# Tuning a minibinder against elongation factor 1-beta

The starting design is a 91-residue minibinder that rests its helices and strands against the strands and adjoining loops of elongation factor 1-beta from Methanosarcina acetivorans. All structures and binding effects here are computed, not measured in an experiment.

Target sequence: MGDVAAKIKIMPESIETDLAELKEKIKAVIPAKADLHGDIVEEPIAFGLKALIVTLIVNDEEGGTEPAEEAFAKVSGVENVQVLEAYRI

Starting binder sequence: GKLMKILEERKKEEYENSGYLEIYSDDDYSIIMYLEGNHVYIELFKGEDADDDNYITEMAIPKSVVEKYDNISEEDLEQIKRTLLKNAAKQ

Here is the predicted structure of the unmutated complex.
Amino acid sequence: MGDVAAKIKIMPESIETDLAELKEKIKAVIPAKADLHGDIVEEPIAFGLKALIVTLIVNDEEGGTEPAEEAFAKVSGVENVQVLEAYRI
Amino acid sequence: GKLMKILEERKKEEYENSGYLEIYSDDDYSIIMYLEGNHVYIELFKGEDADDDNYITEMAIPKSVVEKYDNISEEDLEQIKRTLLKNAAKQ
């Protein structure tokens, strides 16, 4: 049961990246101690590129968002991972 | 396309020039873009000048995303403005 709600932005490598497939890959690597809140949202960035916004509930005492960031960064098709916001709940 | 060639040319000349392309400017803010490594950086500045003291925020786009573009349309510029201003509001 996590104490922190965090929004994480995932930038794909290309506009050619299949976002539906990327979403499934991201879901598959969410750490066991993190919970996905809601759907993964697509956010327009520039030049037709869209980012994925992942909202996770994590526990600050079990590494917070860091395990998820590390896992997401290793997924094929991911260019960049950035924590946008984190709120204690 | 032509946009990437412009950015590459500006990067090659950075020793004698600024090394960036200004894509928007008015009294309130300005936006530049430049190539660095495998990314195109797009930066927002307060006021007309892209001075380090006026820097607000930025985004980085894989250069492959930009490669097929010849220019920045009004729609592209509007989305860029929206993204950068949204980033600025989160700081």
């Amino acid at each position: 049961m996590g104490d922190v709600a965090a929004k994480i932005k995932i930038m794909p490598e290309s506009i050619e990246t299949d976002l539906a497939e990327l979403k499934e890959k991201i879901k598959a690597v969410i750490p066991a101690k993190a919970d996905l809140h809601g759907d993964i949202v697509e956010e327009p960035i520039a030049f037709g590129l869209k980012a994925l916004i992942v909202t996770l509930i994590v526990n600050d005492e079990e590494g917070g968002t860091e395990p998820a960031e590390e896992a997401f960064a290793k997924v094929s098709g991911v260019e960049n991972v950035q924590v946008l916001e984190a709120y204690r709940i | 396309g032509k946009l990437m060639k412009i950015l590459e040319e500006r990067k090659k000349e950075e020793y004698e020039n600024s090394g960036y392309l200004e894509i928007y400017s008015d009294d309130d803010y300005s936006i530049i873009m430049y190539l660095e490594g495998n990314h195109v950086y797009i930066e927002l500045f307060k006021g007309e000048d892209a001075d380090d003291d006026n820097y607000i925020t930025e985004m980085a786009i894989p250069k492959s995303v930009v490669e097929k573009y010849d220019n920045i349309s009004e729609e592209d510029l509007e989305q860029i403005k929206r993204t950068l201003l949204k980033n600025a509001a989160k700081q």

The interface centres on F47, a target loop residue surrounded by binder L3, M33, V66, Y69, I72, D76 and I80. Nearby, binder I61 and V65 lean on target L49. Binder Y69 and T83 hydrogen-bond to the target backbone at F47 and I45, respectively, while binder K86 forms a salt bridge with target E43.

Each variant is built from and compared with the best design so far, called the template.

## H39→K

With H39→K, in the binder's third strand, predicted affinity is essentially unchanged. The histidine hydrogen-bonds to target E79, whereas the lysine only grazes it despite its complementary charge. New contacts elsewhere, binder K68 with target I15 and binder K90 with target E85, may offset the loss. The template keeps H39.

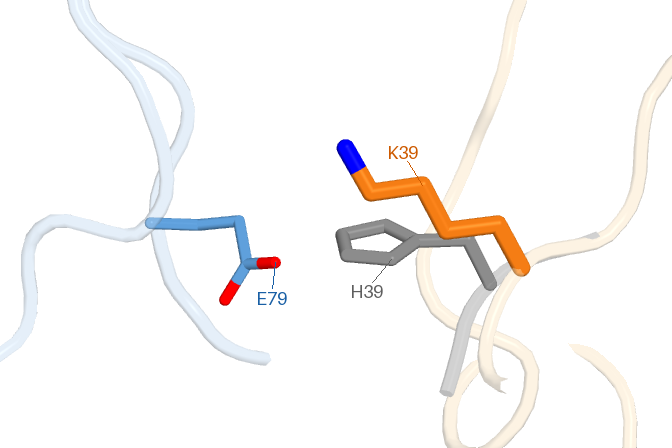
H39→K beside target E79, with the old side chain in gray, the new one in orange and target residues in blue. These views use one predicted model apiece and draw its polar contacts as dashes; the discussion ignores those that don't recur across predictions.

## M59→Y

The change M59→Y, in the fourth strand, decreases predicted affinity. Methionine only brushes target I45 and A46. Tyrosine settles against I45, and binder Q79 gains a hydrogen bond to the backbone of target P44. These added contacts do not explain the decline, and M59 stays.

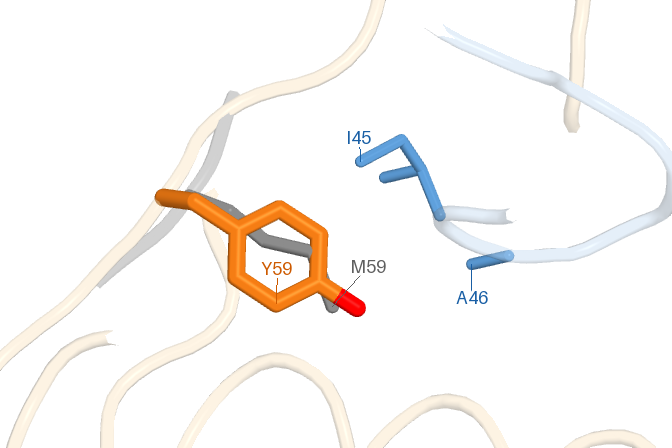
M59→Y near target I45 and A46.

## L3→A/A60→E

Pairing L3→A in the first helix with A60→E in the fourth strand leaves the modelled interface about as good as before. Alanine gives up the leucine's contact with target F47, while position 60 remains at the fringe of target M11. L3 may be dispensable, although neither change is tested alone. Neither is kept.

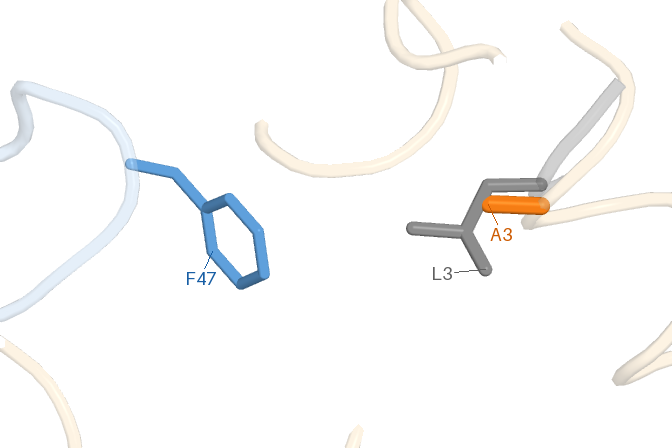
L3→A near target F47.

## I42→W

The modelled interface deteriorates with I42→W, in the third strand. Tryptophan presses on target F47, which isoleucine scarcely reaches, and binder K86 and K90 gain contacts. However, binder M33, P62 and V65 lose their packing against target F47, E79 and L49, respectively. The bulky ring seems to win its place at the expense of the existing fit, so I42 remains.

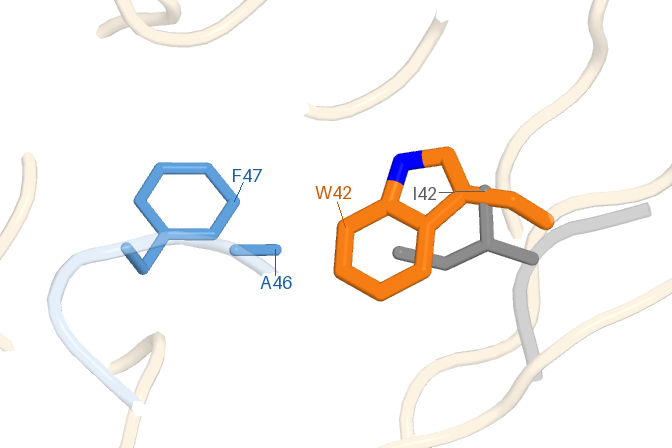
I42→W beside target A46 and F47.

## M33→Y

Predicted affinity decreases with M33→Y, in the second strand. Methionine lies against target F47, but tyrosine finds no lasting target contact, and a new contact between binder K90 and target L84 does not compensate. A flexible side chain probably fits this space better than a rigid ring. M33 is retained.

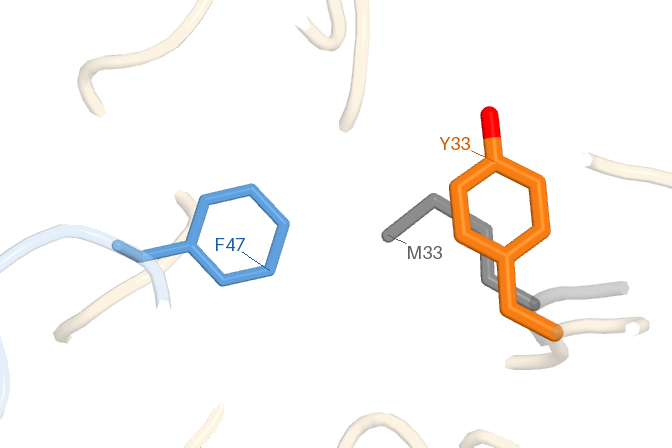
M33→Y near target F47.

## V65→M

In the second helix, V65→M sharply decreases predicted affinity. Valine sits against target L49, while the methionine variant cannot be placed reliably on the target. A longer side chain may crowd this spot, but the uncertain structure cannot confirm that. The change is dropped.

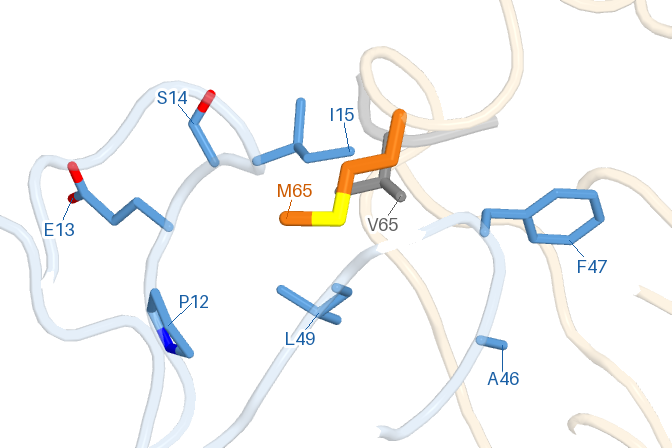
V65→M with target P12, E13, S14, I15, A46, F47 and L49.

## A60→F

The change A60→F, in the fourth strand, increases predicted affinity. Alanine hardly reaches target M11, whereas phenylalanine rests against target N80. Its broad ring plausibly covers surface that a methyl group cannot. This variant becomes the template.

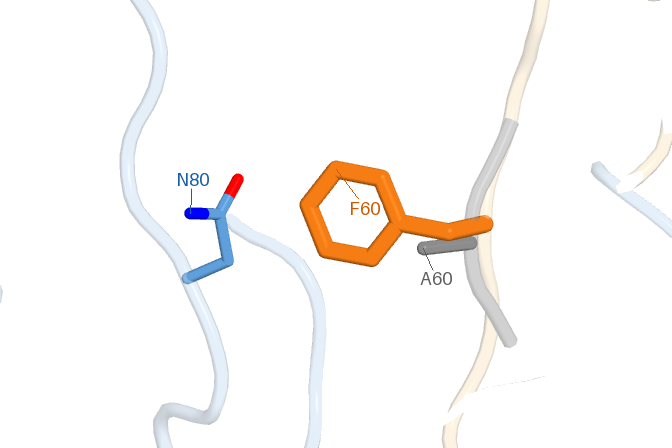
A60→F beside target N80.

## Q79→Y

With Q79→Y, in the third helix, the modelled interface deteriorates severely. The glutamine lies against target P44, a turn away from binder T83 and its backbone hydrogen bond. Tyrosine yields no trustworthy binding arrangement, so crowding by its ring is only a possible cause. The template keeps Q79.

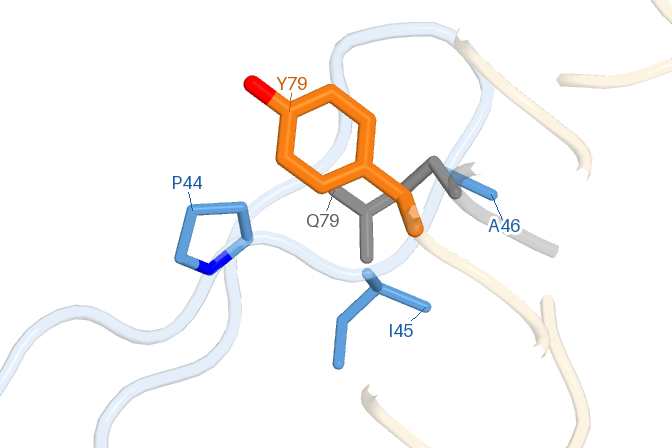
Q79→Y near target P44, I45 and A46.

## I72→V/K90→R

Together, I72→V in a loop and K90→R in the third helix produce a large increase in predicted affinity. Valine preserves the isoleucine's contact with target F47. Where lysine has no consistent partner, arginine forms a salt bridge with target E43 and lies against target L84.

Arginine's flat, charged tip can both pair with a carboxylate and cover neighbouring surface. That makes it a plausible contributor, but no variant separates the two changes. Both join F60 in the template.

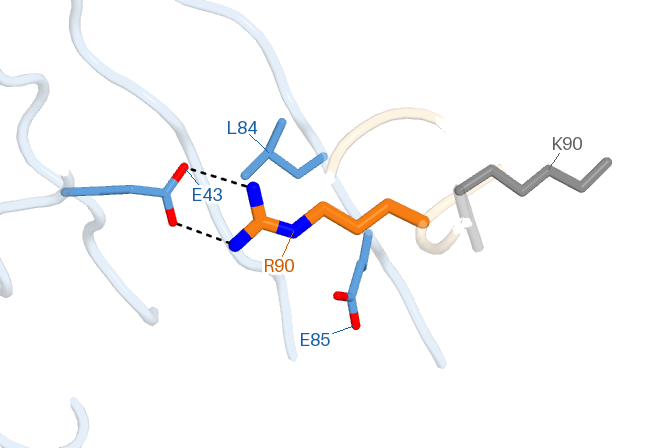
K90→R with target E43, L84 and E85.

## V65→M on the updated template

Applied to this template, V65→M again causes a steep decrease in predicted affinity. This time the contacts can be read: methionine keeps valine's partner, target L49, and extends to target S14 and I15, while binder F60 loses target N80. The extra length may shift how the binder sits, and both attempts suggest a preference for a compact residue. V65 stays.

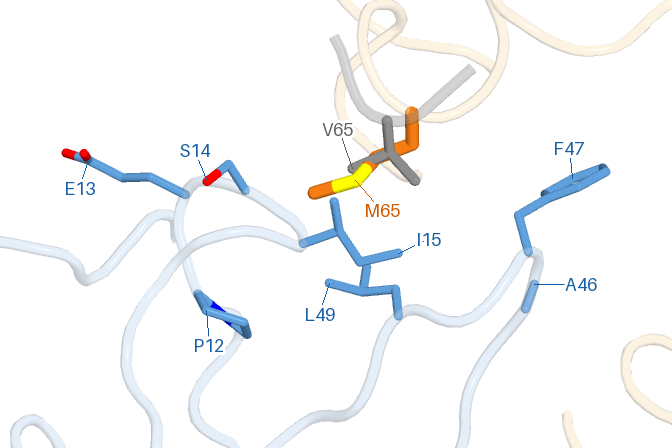
V65→M on the updated template, with target P12, E13, S14, I15, A46, F47 and L49.

## D52→E

Predicted affinity holds steady with D52→E, in a binder loop. Neither side chain makes a lasting target contact, and both carry the same charge, so the target probably sees little difference. The change is not carried forward.

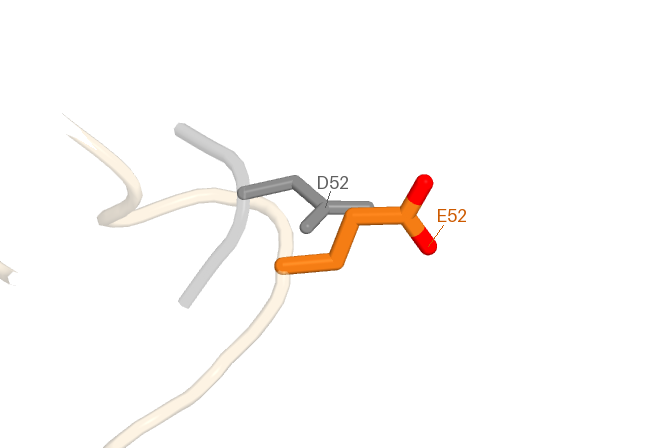
D52→E, with no target residue close enough to be drawn.

## H39→N

Back in the third strand, H39→N makes no appreciable difference to predicted affinity. Asparagine loses the hydrogen bond to target E79. Elsewhere, binder F60 leaves target N80 and binder K86 gains packing against target E43. Along with the lysine variant, this suggests that the histidine's hydrogen bond contributes little. The template is unchanged.

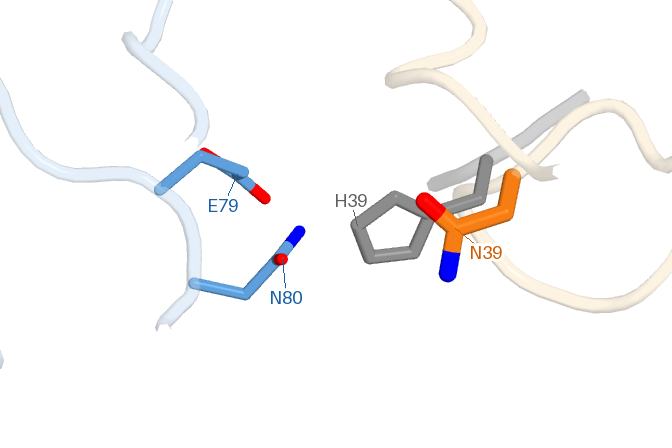
H39→N near target E79 and N80.

## M59→L

The modelled interface improves slightly with M59→L, in the fourth strand. Like methionine, leucine only skims target I45 and A46, so the contacts do not account for the gain. Given the tyrosine result, a modest aliphatic side chain may suit this position better than a large aromatic one. L59 enters the template.

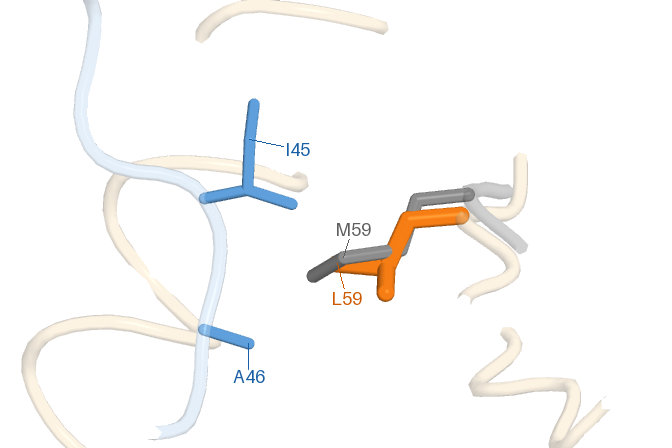
M59→L near target I45 and A46.

## F60→S

At the neighbouring position, F60→S leaves predicted affinity roughly level. Serine gives up the ring's contact with target N80 and just brushes target M11, while binder V72 regains a contact with target F47 that is absent in the template. Phenylalanine outperforms alanine in the earlier comparison, but its ring appears unnecessary in this setting. With no clear gain, F60 stays.

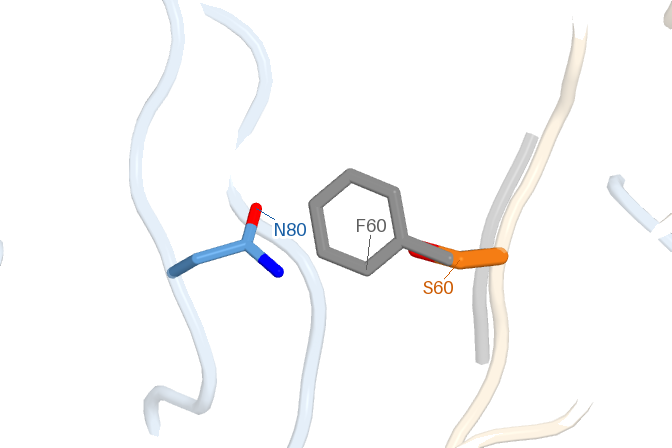
F60→S beside target N80.

## The design with M59→L/A60→F/I72→V/K90→R

The best design overall carries M59→L/A60→F/I72→V/K90→R. Its predicted affinity is far above that of the start, and its interface is modelled with confidence. Binder R90 now forms salt bridges with both E43 and E85 of the target.

Final binder sequence: GKLMKILEERKKEEYENSGYLEIYSDDDYSIIMYLEGNHVYIELFKGEDADDDNYITELFIPKSVVEKYDNVSEEDLEQIKRTLLKNAARQ

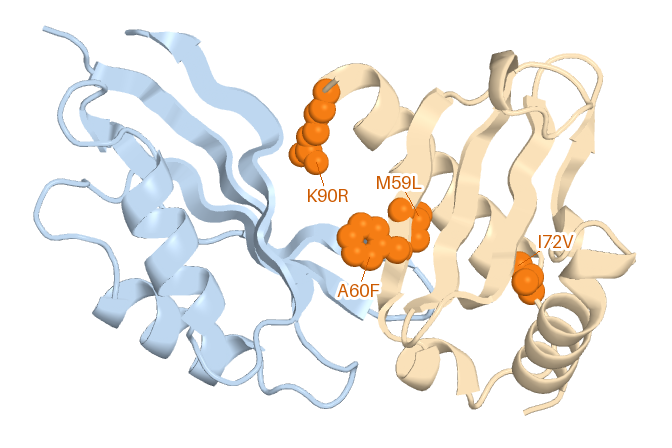
The whole final complex, with the target in pale blue, the binder in pale orange and side chains that differ from the start as orange spheres.

## What this target wants from a binder

The predictions favor a snug, largely hydrophobic enclosure for target F47 and L49, including flexible M33 and compact V65 alongside I61, V66, Y69 and I80 of the binder. The best design also keeps the hydrogen bonds from binder Y69 and T83 to the target backbone, and binder Q79 against target P44.

Near target E43 and E85, the favored design offers positive charge through binder K86 and R90, with arginine's benefit seen only together with V72. Leucine is slightly preferred at binder position 59, and position 60 accepts phenylalanine or serine. Binder positions 39 and 52 tolerate the polar replacements tried.

The predictions argue against large aromatics at binder positions 33, 42, 59 and 79, and against methionine at 65. Several of these changes add contacts yet lower predicted affinity, so preserving the existing fit appears to matter more than touching more of the target.